# Tuning a minibinder against a DNA polymerase sliding clamp

The starting design is a 67-residue minibinder with three helices, and its target is a DNA polymerase sliding clamp, a protein that holds polymerase on DNA.

Target sequence: MTFGAKTSGSDDLKAIISAISTLVEEATFVATAEGISFRGMDPSHVALIDISWPNSAFEKYECDSDIKFGVRIDEFSKLIKRADKKDSIEISISEQNMLLVTVGKNKKYKMRLIESSATDTPLPKIPYDSKIILSSSKFDKILGDVQVVSDYLTIHTSDSKGDFSGKGDSGEVVIDLDKDDEGIEEISSKEDSVGTYSLEYLNPVVKAVGTTAGFITCEFSSAKPLRIEFKVANIGRIHFYLAPRVES

Starting binder: MTKVEEAKKVLKHFGYNVDDVSDEDMAKFISKKPVKDKNGNDPHPNLGGMIMEELYEEYIKDIEEEQ

The binder's third helix lies on a largely nonpolar patch that includes target M41, L48, P225 and A243. Its first helix and the following loop meet the target loop from D120 to K125, while a long binder loop reaches target Y152, E200, Y201 and V246.

Each variant is compared with the template, the best design up to that point. All structures and binding effects described here come from computation, not measurement.

## 1. L55M

Binder L55, in the third helix, rests against target K125. Replacing it with methionine leaves predicted affinity essentially unchanged. M55 touches target P122 instead, so one nonpolar contact seems to stand in for another. The template keeps leucine.

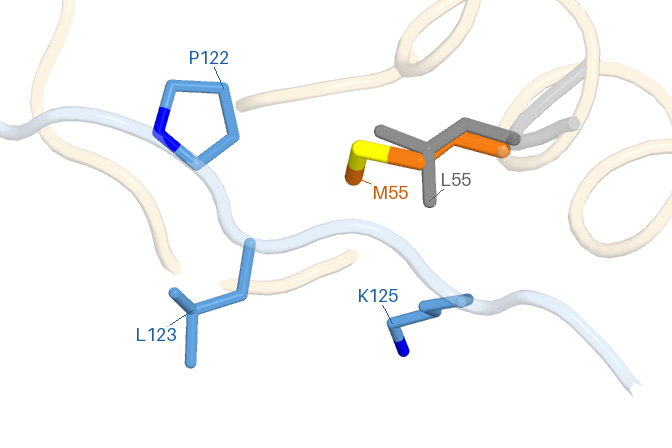
L55M beside target P122, L123 and K125, with the old side chain gray, the new one orange and target residues blue, as in all close-ups. Throughout, dashed lines are the polar contacts of just the one model drawn; the text counts only contacts that most of the models share.

## 2. M50W

Binder M50, also in the third helix, packs against target K224, P225, A243 and P244. With tryptophan here, predicted affinity decreases. The ring reaches target P124 and I126 but leaves A243 and P244. A flexible methionine probably follows this surface better than a broad, rigid ring.

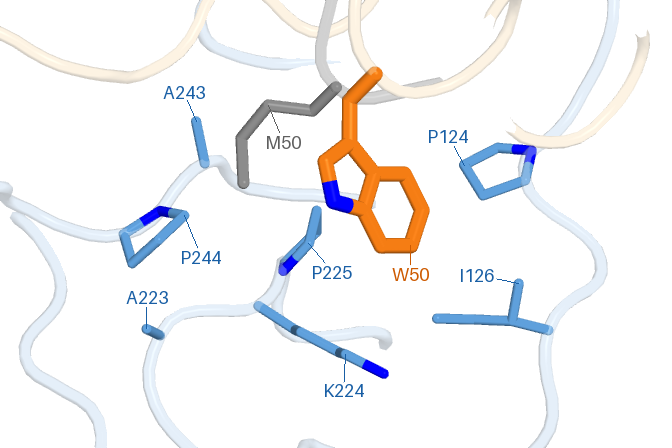
M50W with target P124, I126, K224, P225, A243 and P244.

## 3. L47V

Binder L47 nestles among target M41, V46, A47, L48, P225 and A243, and forms a backbone hydrogen bond with target H45. Valine is expected to reduce affinity sharply. The hydrogen bond survives, but contact with target A47, L48 and A243 is lost. The shorter side chain likely leaves the pocket partly empty.

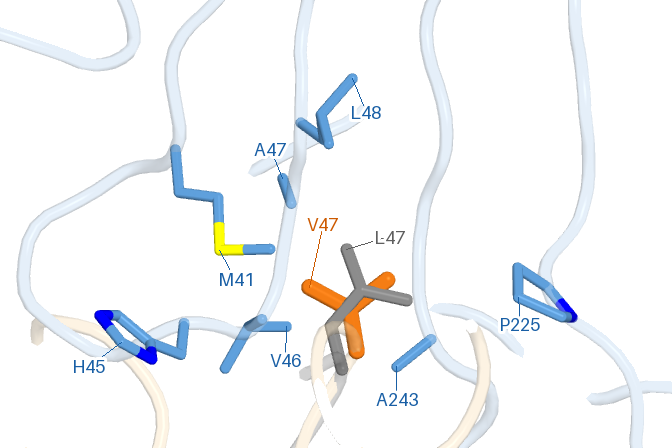
L47V amid target M41, H45, V46, A47, L48, P225 and A243.

## 4. G48H

Binder G48, in the third helix, only grazes target M41. Predicted affinity decreases when it becomes histidine. H48 packs on M41, but binder F29 loses target M41 and P122 and shifts to T119, while binder D42 loses its hydrogen bond to target Y152. The added bulk appears to displace its neighbours.

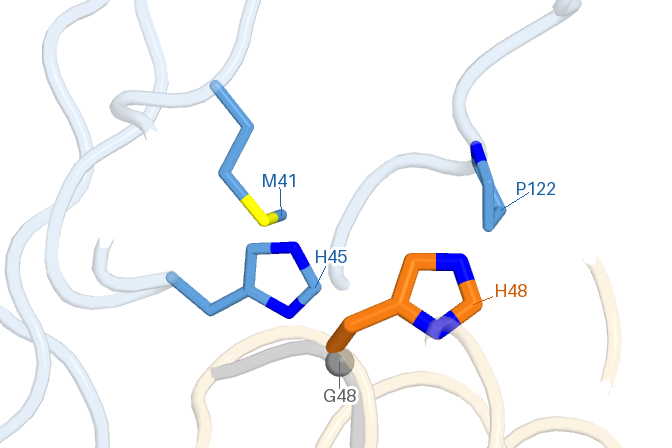
G48H near target M41, H45 and P122.

## 5. L47F

This substitution puts an aromatic ring in place of binder L47, in the pocket lined by target M41, L48 and P225. It is expected to reduce affinity. F47 gains target P124 and Y241 but gives up V46 and A243, and binder M50 loses target K224. The ring is suitably nonpolar, so its shape is the likely problem.

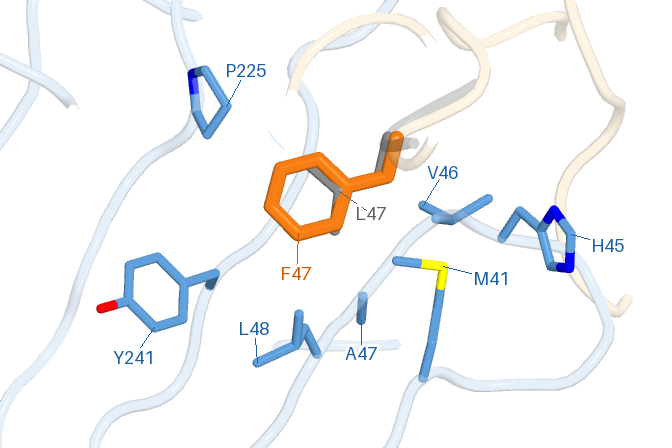
L47F among target M41, V46, L48, P225 and Y241.

## 6. L47K

Lysine replaces the same binder leucine, bringing a positive charge to its contacts with target M41, V46 and L48. Predicted affinity decreases steeply. The model cannot place this variant with confidence, so no new contacts can be described. Stripping water from a charged group to bury it here would probably be costly.

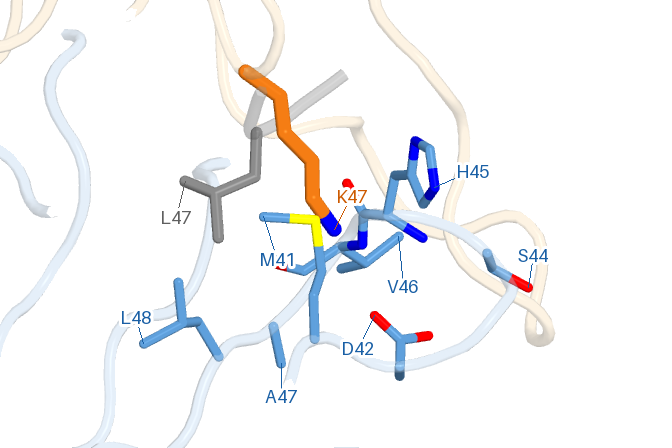
L47K overlaid on the template's pose, with target M41, H45, V46 and L48.

## 7. Y16E

Binder Y16, in the loop after the first helix, lies along target D120, T121 and P122 and hydrogen-bonds to the backbone of L123. With glutamate, predicted affinity decreases. E16 retains only P122, and binder N17 loses its backbone hydrogen bond to target D120. A negative charge may sit poorly between that aspartate and the nonpolar proline.

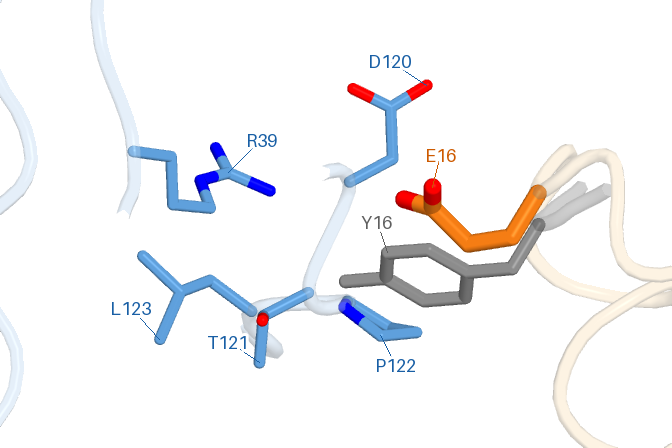
Y16E beside target D120, T121, P122 and L123.

## 8. D42A

Binder D42, in the long loop, touches target Y152 and hydrogen-bonds to it. Trimming it to alanine makes little difference to predicted affinity. A42 has no stable target contact, and binder K38 loses its hydrogen bond to target Y201, but binder H44 gains one to the backbone of target P244. These changes may roughly cancel. Aspartate stays in the template.

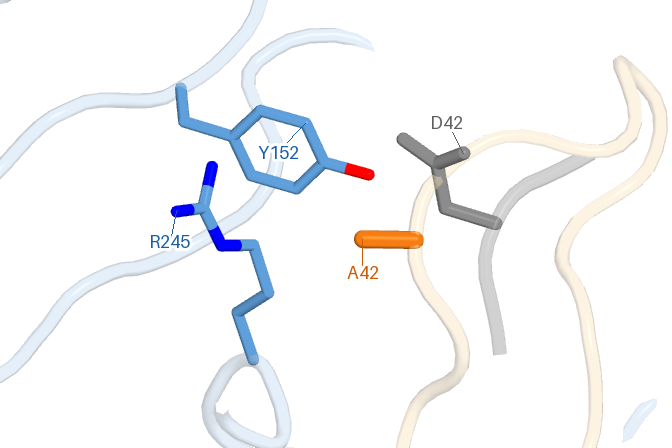
D42A with target Y152 and R245.

## 9. E58D

Binder E58, in the third helix, has no lasting contact with the target. Predicted affinity holds about level with the shorter aspartate. D58 merely brushes target K125, and keeping the same charge at the edge of the interface probably changes little. The substitution is not carried forward.

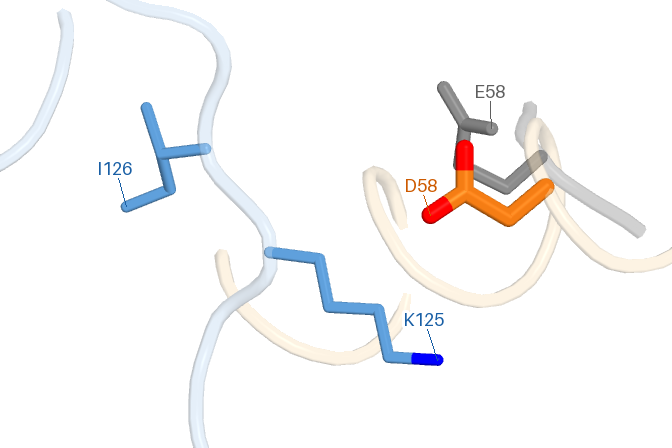
E58D near target K125 and I126.

## 10. Y16R

Arginine now replaces binder Y16, which contacts the target loop from D120 to L123. The change is expected to reduce affinity. R16 forms a salt bridge with target D120 and touches P122, but it also approaches the positive target R39, and binder N17 again loses its bond to D120. With acidic and basic target residues both nearby, either charge may meet repulsion.

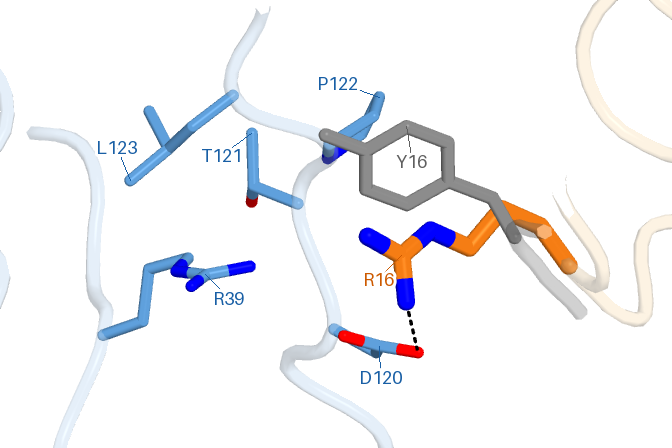
Y16R with target R39, D120, P122 and L123.

## 11. Y16S

Serine keeps a hydroxyl at binder position 16 but removes the ring that lies on target D120, T121 and P122. Predicted affinity increases. S16 hydrogen-bonds to the backbone of D120 and still touches P122. The surrounding packing rearranges: binder F14 gains target P122, binder F29 and I51 leave it, and binder L55 reaches target P124.

A small, neutral side chain plausibly allows close backbone bonding without the drawbacks of a charge. Y16S joins the template.

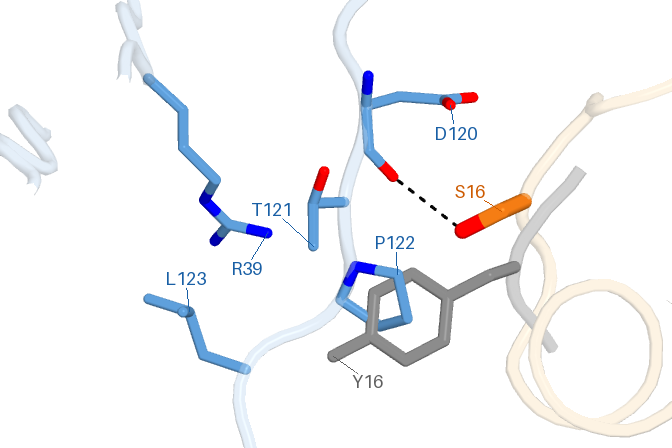
Y16S alongside target R39, D120, T121, P122 and L123.

## 12. P45W

Binder P45, just before the third helix, sits on target P244 and V246. Tryptophan here is expected to enhance affinity. W45 keeps both contacts and adds a backbone-to-backbone hydrogen bond with P244.

Proline lacks a backbone NH, so replacing it supplies a donor that likely explains the new bond. The large ring may also help, though this variant cannot separate the two effects. The template becomes Y16S+P45W.

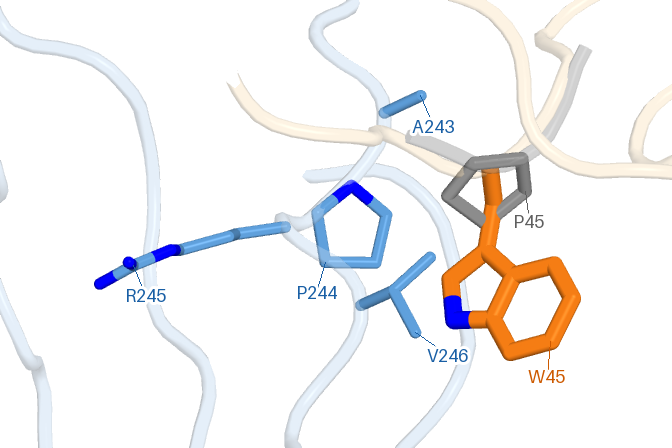
P45W against target A243, P244, R245 and V246.

## 13. N39H

Binder N39, in the long loop, hydrogen-bonds to target E200. Histidine gives about the same predicted affinity. H39 preserves the bond, suggesting that either polar donor can serve this carboxylate. The template retains asparagine.

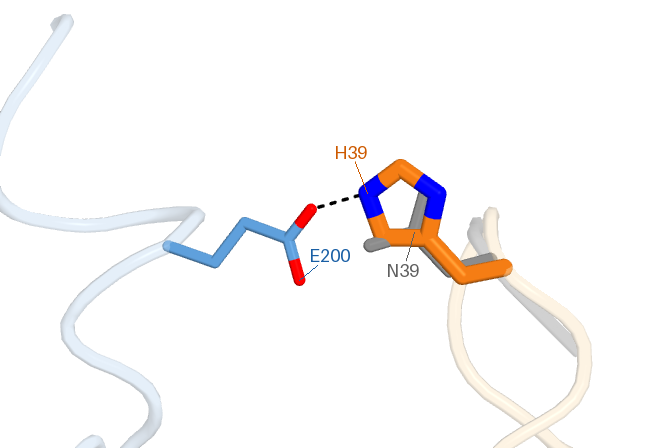
N39H next to target E200.

## 14. L47F

Phenylalanine is tried on the updated template, where binder L47 touches target Y241 as well as its original pocket partners. Predicted affinity decreases substantially. F47 keeps most of these contacts, trading target A47 for L123, while binder I51 loses target T121. Such modest shifts do not explain the size of the drop, though a poor fit for the ring would agree with variant 5.

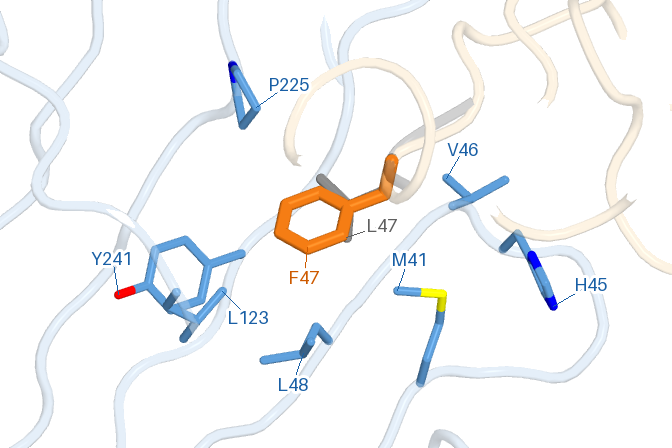
L47F on the updated template, with target M41, L48, L123, P225 and Y241.

## 15. L47E

Glutamate brings a negative charge to binder position 47, where leucine packs against target M41, P225 and A243. This is expected to reduce affinity greatly, and no reliable bound arrangement emerges. Taken with lysine, the result suggests that the pocket disfavors charge of either sign.

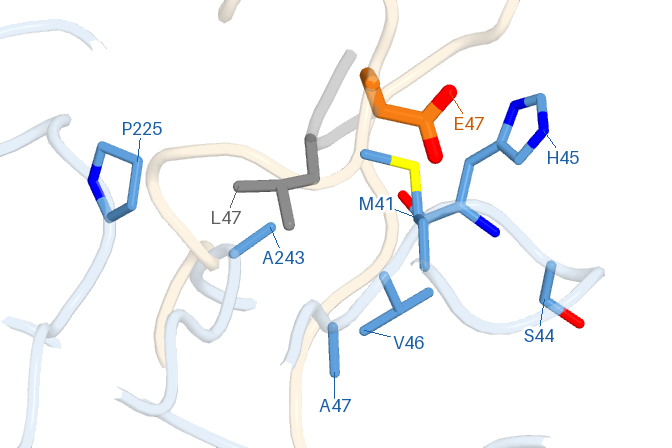
L47E superimposed on the template's pose, with target M41, V46, P225 and A243.

## 16. L55V

In the current template, binder L55 rests on target P122 and P124. On changing it to valine, predicted affinity decreases. V55 still touches both prolines, but binder S16 loses target P122, binder I51 loses target P124, and binder E54 loses target K224. Valine is shorter than leucine or methionine and less suited to a helix, which may unsettle the nearby packing.

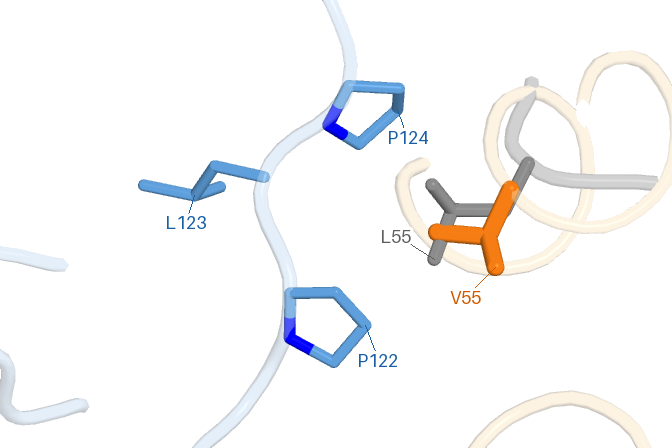
L55V beside target P122, L123 and P124.

## The resulting design

The best design is Y16S+P45W. Its interface is modelled with confidence, and its predicted affinity is far higher than that of the starting binder.

Final binder: MTKVEEAKKVLKHFGSNVDDVSDEDMAKFISKKPVKDKNGNDPHWNLGGMIMEELYEEYIKDIEEEQ

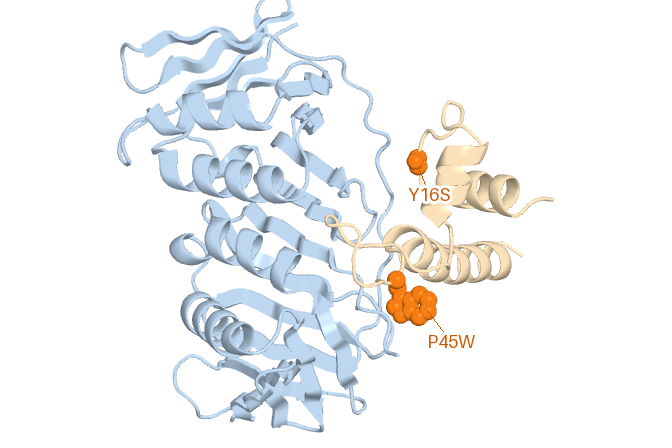
The final complex, with the target pale blue, the binder pale orange and the substituted side chains S16 and W45 as orange spheres.

## What this target wants from a binder

The predictions favor leucine at binder position 47 as the anchor, filling the pocket around target M41, L48, P225 and A243. Valine, phenylalanine and both charges all lower predicted affinity. Nearby, they favor glycine over histidine at binder position 48 and methionine over tryptophan at 50, so extra bulk is best avoided there. Binder position 55 suits leucine, with methionine comparable on the starting design and valine poorer on the later template.

The predicted gains come from binder loops that hydrogen-bond to the target's backbone. Position 16 favors a small, neutral serine beside target D120, and disfavors charge even when a salt bridge forms. Position 45 favors tryptophan over proline, offering a backbone donor to target P244 and nonpolar surface to V246. Binder positions 39, 42 and 58 appear more forgiving, although each was tested with only one substitution.